Researcher: The target is the energy transducer TonB from Nitrospira, possibly just one domain of it. The site spans a helical face and neighbouring strands, and the binder is a 66-residue minibinder.

Target sequence: MPSIRESIRLVNRPTPRAREAIVSRILHADYGWLAEMLFAKVEQSKRYPTFAKSRRWQGNVMLQAVIHEDGSISDITIVTPSGHSILDLDAVALLEQASPVQLKYPLGQSHVVVHIPIGYRLE

Starting binder: LRRFRPYFPGDAMSEEEKRELERLMRDLFGGEASEEERRRARRRLKELLDKYPGSFIFIEVEEPEQ

Here is the predicted structure of the unmutated complex.
Amino acid sequence: MPSIRESIRLVNRPTPRAREAIVSRILHADYGWLAEMLFAKVEQSKRYPTFAKSRRWQGNVMLQAVIHEDGSISDITIVTPSGHSILDLDAVALLEQASPVQLKYPLGQSHVVVHIPIGYRLE
Amino acid sequence: LRRFRPYFPGDAMSEEEKRELERLMRDLFGGEASEEERRRARRRLKELLDKYPGSFIFIEVEEPEQ
Repeated sequence: MPSIRESIRLVNRPTPRAREAIVSRILHADYGWLAEMLFAKVEQSKRYPTFAKSRRWQGNVMLQAVIHEDGSISDITIVTPSGHSILDLDAVALLEQASPVQLKYPLGQSHVVVHIPIGYRLE
Repeated sequence: LRRFRPYFPGDAMSEEEKRELERLMRDLFGGEASEEERRRARRRLKELLDKYPGSFIFIEVEEPEQ
């Protein structure tokens, strides 16, 4: 990510079109890459707990977690429980086991808070 | 101070539903809603989550205030 000082050193002021290009690159640090990575990681690692599957328990849990610049995940909490604690605890363990994630790009700050759904459906 | 950056993988949710979800997240995590408002928002969030599982992530970032 270019620094403000790097932009200032470019002797000439950027044109409006060039400023749009700079803003577009900053907006691509909108964490879409992080969201995609988290979705992929969850789908790769998710398994249906055997007991819950035998009981045909289903539900969706929303978790909140902190992701740090080194990729570690901490402070995992349940925002909206699924209705079955075994599913909720499985979702928490899934995120714990995903830590640390390999960040594709720097976060640009020490941490971010994410809200991620994990669904358990029998289909 | 806190900004909610939504990410909607795919196009299952309507634009109206996306705007509603953003409002719900501000109600739940923005710090100003009453307990009754948060309870209503949590119920509605659950409905959207059940209807569109895996269709959204929100990322909170801390930015300095201007």

Modeller: All the structures and binding effects here come from computation rather than measurement.

Researcher: Binder Lys46, in helix 2, hydrogen-bonds to the backbone of target Asn60 and rests against Thr80. What does K46D do?

Modeller: Predicted binding is about unchanged, so the starting design remains the incumbent. The aspartate only grazes target Asn60, and the pose shifts. Contacts form and break elsewhere, perhaps cancelling out.

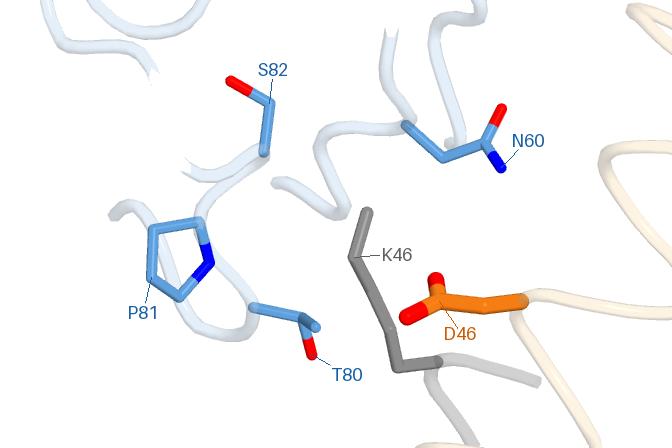
K46D, with the old side chain gray, the new one orange, and target Asn60, Thr80, Pro81 and Ser82 blue. Only one of the repeated predictions is pictured each time, with dashes for its possible hydrogen bonds; some don't hold up in repeat predictions, and the text doesn't count them.

Researcher: Binder Phe58, in strand 2, pairs backbone to backbone with target His115 and packs against it. What about F58V?

Modeller: Predicted binding is far stronger, and this mutant becomes the incumbent. Valine keeps both interactions. Binder Met25 now reaches target Met62, binder Tyr7 trades target Phe39 for Tyr31, and binder Ile59 leaves target Val112. The smaller, strand-favoring side chain may let the surrounding surfaces settle together.

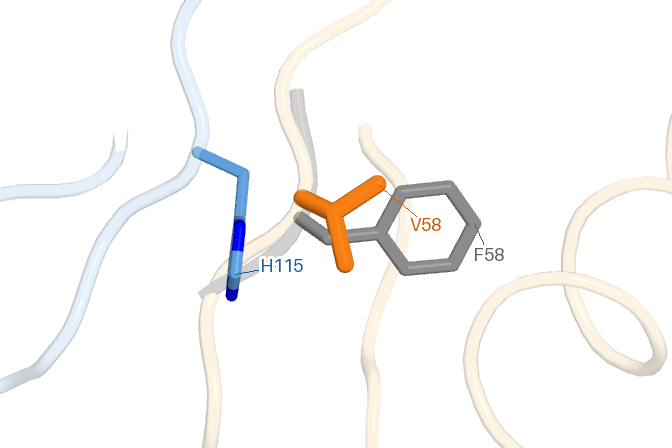
F58V beside target His115.

Researcher: Next door, binder Ile59 touches target Tyr31, Leu34 and Val114. How does I59V fare?

Modeller: Computed binding holds level, and Ile59 stays. Valine keeps target Tyr31 and Val114 but loses Leu34, suggesting that this contact adds little.

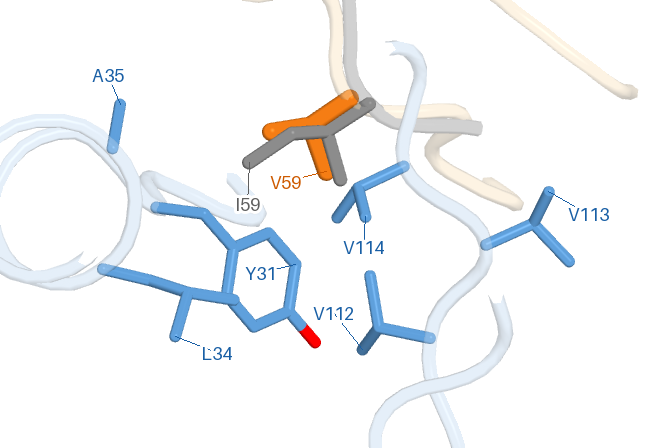
I59V among target Tyr31, Leu34 and Val114.

Researcher: Binder Leu1 has no lasting contact with the target. What happens with L1S?

Modeller: The mutant is predicted to bind better and becomes the incumbent. Serine makes no steady contact either, so the contacts don't explain the gain.

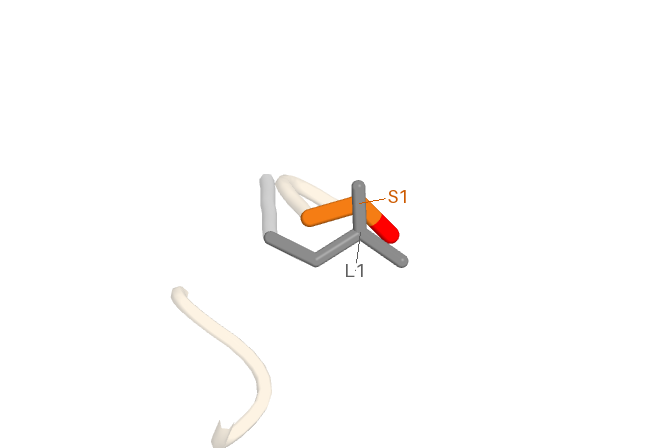
L1S, with no target residue near enough to draw.

Researcher: Binder Pro9, in a loop, lies against target Phe39. And P9K?

Modeller: Computed binding goes up, so the incumbent now carries F58V, L1S and P9K. Lysine still touches target Phe39 and adds a salt bridge to Glu43, while binder Leu49 moves from target Thr80 to Asn60. Lysine probably suits this spot because its hydrocarbon stem can cover the ring while its charged tip meets the acid.

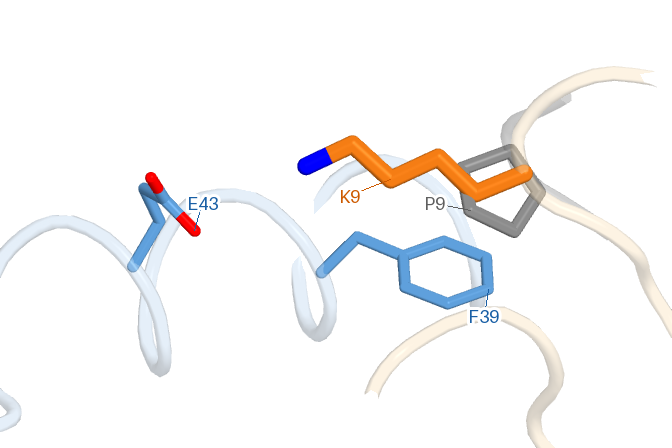
P9K with target Phe39 and Glu43.

Researcher: Binder Leu45, in helix 2, contacts target Met62. What comes of L45F?

Modeller: The modelled interface deteriorates, and leucine is kept. Phenylalanine touches the same methionine, so the contacts give no clear cause. A rigid, larger ring may fit less comfortably.

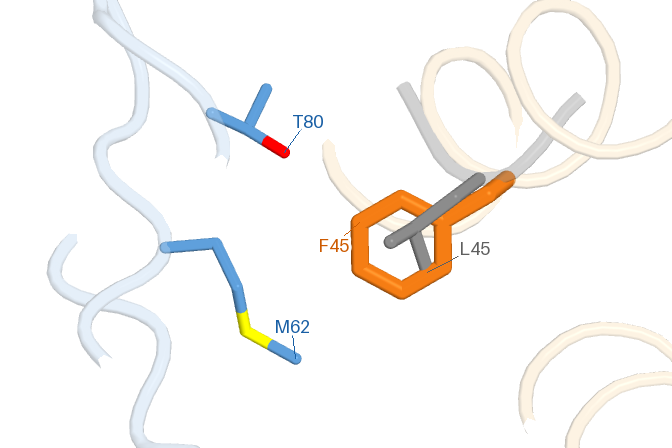
L45F near target Met62 and Thr80.

Researcher: Binder Val61, in strand 2, sits against target Tyr31. What does V61I do?

Modeller: Predicted binding is much the same, and the incumbent stands. Isoleucine meets the same ring, apparently gaining nothing from its extra carbon.

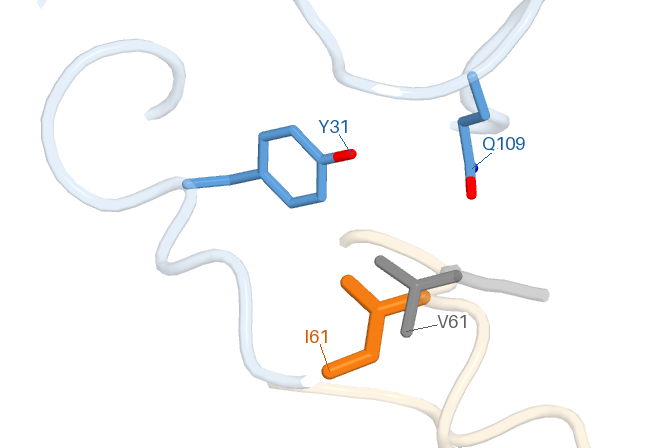
V61I with target Tyr31 and Gln109.

Researcher: Binder Phe29, in helix 1, presses on target Val79 and His115. How about F29M?

Modeller: The mutant is predicted to bind about equally well, so Phe29 remains. Methionine reaches both partners, which suggests that a long, flexible hydrophobic side chain can stand in for the ring.

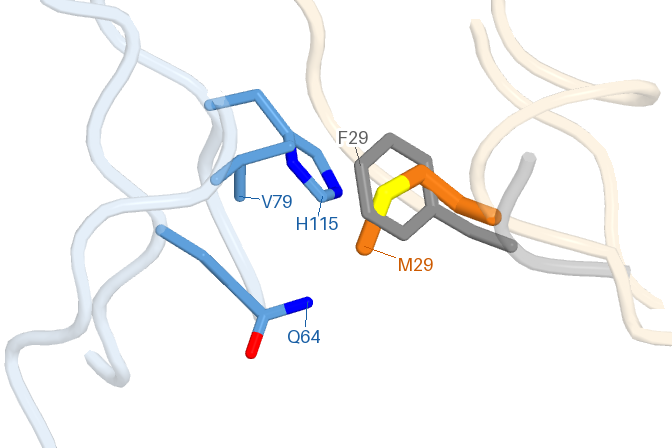
F29M beside target Gln64, Val79 and His115.

Researcher: Binder Ile57, in strand 2, nestles among target Leu38, Phe39 and Ile116. What follows from I57E?

Modeller: Predicted binding is far weaker, and the mutation is dropped. No reliable placement of the binder emerges, so its new contacts are unknown. The likely problem is burying a charge among hydrophobic side chains that cannot replace the water it sheds.

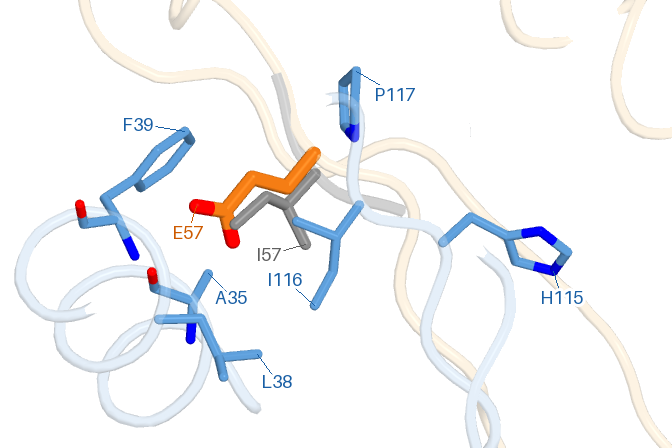
I57E laid onto the incumbent's pose, with target Leu38, Phe39 and Ile116.

Researcher: Binder Arg42, in helix 2, just brushes target Val79 and Thr80. And R42K?

Modeller: Computed binding hardly moves, and arginine stays. Lysine keeps the charge and the same faint contacts, as might be expected at the rim.

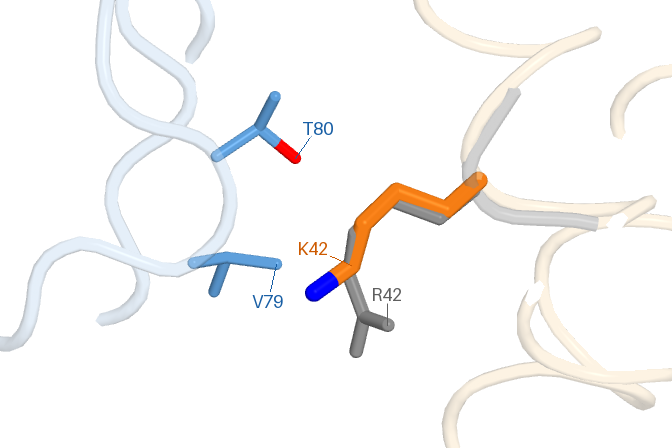
R42K near target Val79 and Thr80.

Researcher: Binder Tyr7, in strand 1, hydrogen-bonds to target Asp30 and the Tyr31 backbone, and lies over Tyr31, Gly32 and Ala35. What does Y7S do?

Modeller: This mutant is predicted to bind worse and is set aside. Serine only skims target Gly32, Ala35 and Phe39. Elsewhere, binder Leu49 swaps target Asn60 for Thr80, and binder Ile57 gains target Ala35. Serine retains a hydroxyl, but is probably too short to make tyrosine's hydrogen bonds or cover the helix.

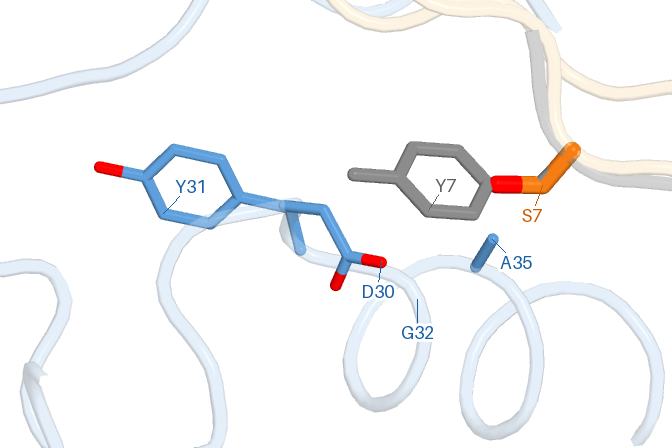
Y7S with target Asp30, Tyr31, Gly32 and Ala35.

Researcher: Back at binder Val61, against target Tyr31, what about V61Y?

Modeller: The modelled interface is about as good as before, so valine remains. Tyrosine keeps that contact, while binder Ile59 loses its packing with target Val114, and binder Glu60 with target His115. The position seems to tolerate bulk without profiting from it.

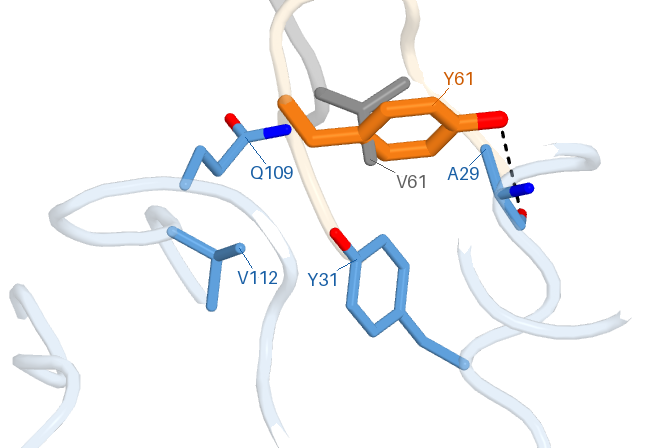
V61Y among target Ala29, Tyr31, Gln109 and Val112.

Researcher: Binder Glu62, also in strand 2, scarcely reaches target Gln109. How does E62L fare?

Modeller: Predicted binding stays level, leaving the incumbent in place. Leucine does pack against the glutamine, but covering a polar loop residue presumably earns little.

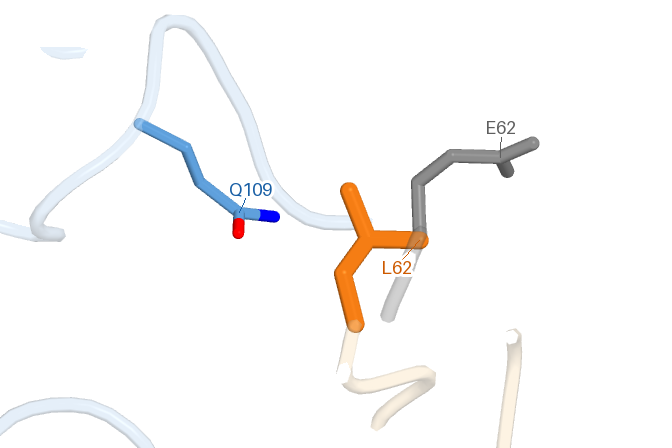
E62L beside target Gln109.

Researcher: Binder Ser55, in a loop, makes glancing contact with target Phe39. And S55A?

Modeller: Computed binding is essentially unaltered, and serine is retained. Alanine's contact is just as light, so the hydroxyl seems unimportant here.

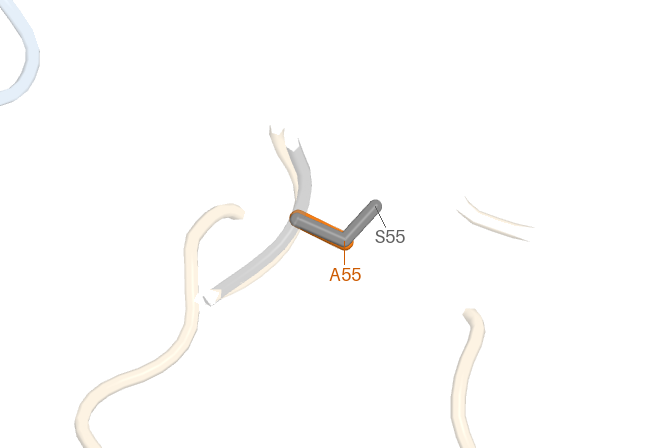
S55A, with no target residue close enough to show.

Researcher: Returning to binder Phe29, on target Val79 and His115, what happens with F29S?

Modeller: Computed binding goes down sharply, so phenylalanine stays. Serine has no stable target contact. Packing also disappears between binder Met25 and target Met62, and between binder Glu60 and target His115. Since methionine is tolerated, the position probably needs hydrophobic bulk, aromatic or not.

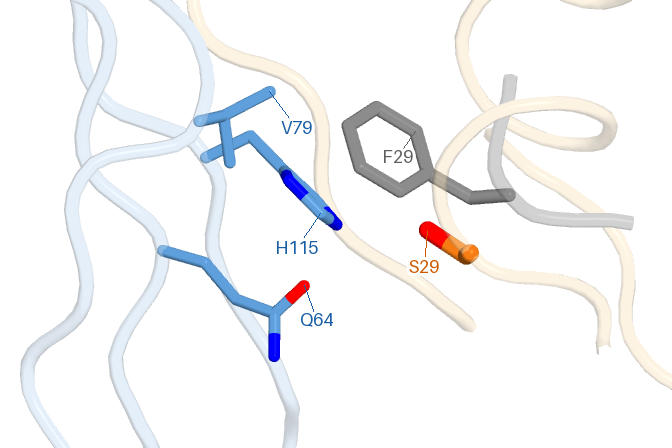
F29S with target Gln64, Val79 and His115.

Researcher: Binder Phe56, in strand 2, rests on target Pro117. What does F56V do?

Modeller: It is predicted to diminish binding greatly and is not carried forward. Valine only brushes target Phe39 and Pro117. Aromatic rings stack well on proline, and valine likely lacks the reach and flat face to substitute.

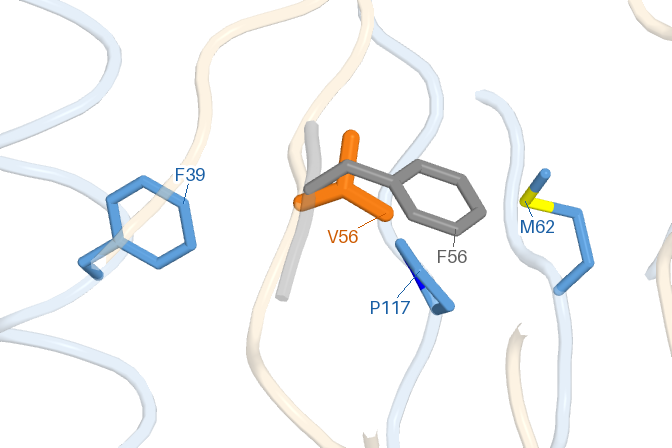
F56V near target Phe39, Met62 and Pro117.

Researcher: Binder Val58 has a backbone hydrogen bond and packing with target His115. What about the reversal, V58F?

Modeller: Predicted binding is weaker, and valine stays. Phenylalanine preserves both interactions, but binder Met25 loses target Met62. That contact comes with valine and goes with phenylalanine, supporting the idea that the ring hinders nearby packing.

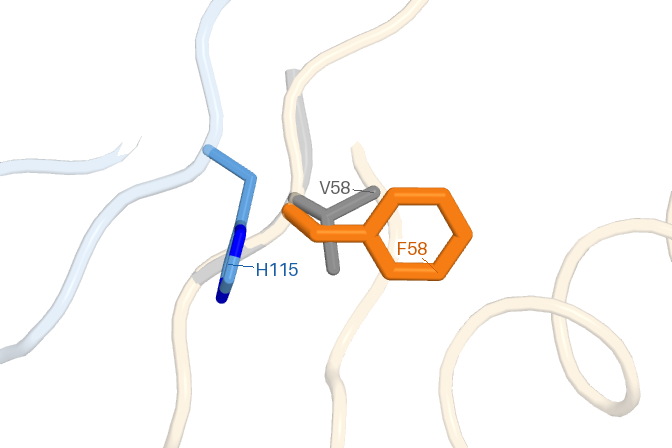
V58F beside target His115.

Researcher: Which design comes out best overall?

Modeller: The one carrying L1S, P9K and F58V. It is predicted to bind far better than the start, with a confidently modelled interface.

Final binder: SRRFRPYFKGDAMSEEEKRELERLMRDLFGGEASEEERRRARRRLKELLDKYPGSFIVIEVEEPEQ

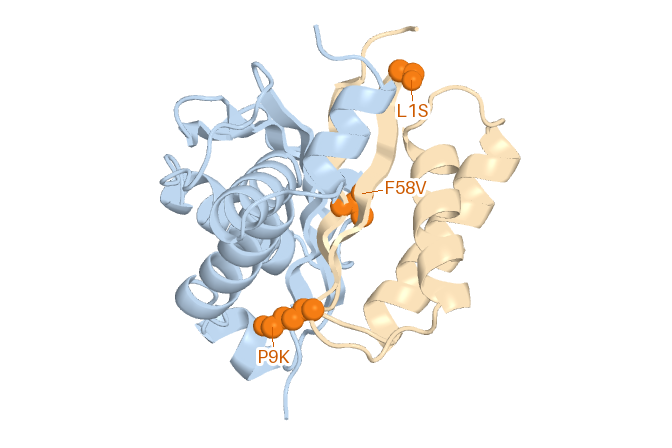
The whole final complex, with the target pale blue, the binder pale orange and the side chains changed by L1S, P9K and F58V as orange spheres.

Researcher: So what does this target want from a binder?

Modeller: The predictions favor a strand paired with the target's own, through backbone hydrogen bonds from binder Val58 to target His115 and from binder Glu60 to target Val113. Along that binder strand, they favor an aromatic ring at 56 for target Pro117, a hydrophobic side chain at 57 for target Leu38, Phe39 and Ile116, and compact valine at 58. The same phenylalanine-to-valine mutation thus has opposite predicted effects two residues apart.

Around the strand, the models favor binder Tyr7 for packing and hydrogen bonds near target Tyr31, a large hydrophobic residue at binder position 29 for target Val79 and His115, and binder Lys9 for target Phe39 and Glu43. Binder Ser1 is favored too, for no evident reason.

Binder positions 42, 46, 55, 59, 61 and 62 accept the mutations tried without predicted gain. The changes to avoid in the binder, by these predictions, are a negative charge at 57, small side chains at 7, 29 or 56, and phenylalanine at 45 or 58.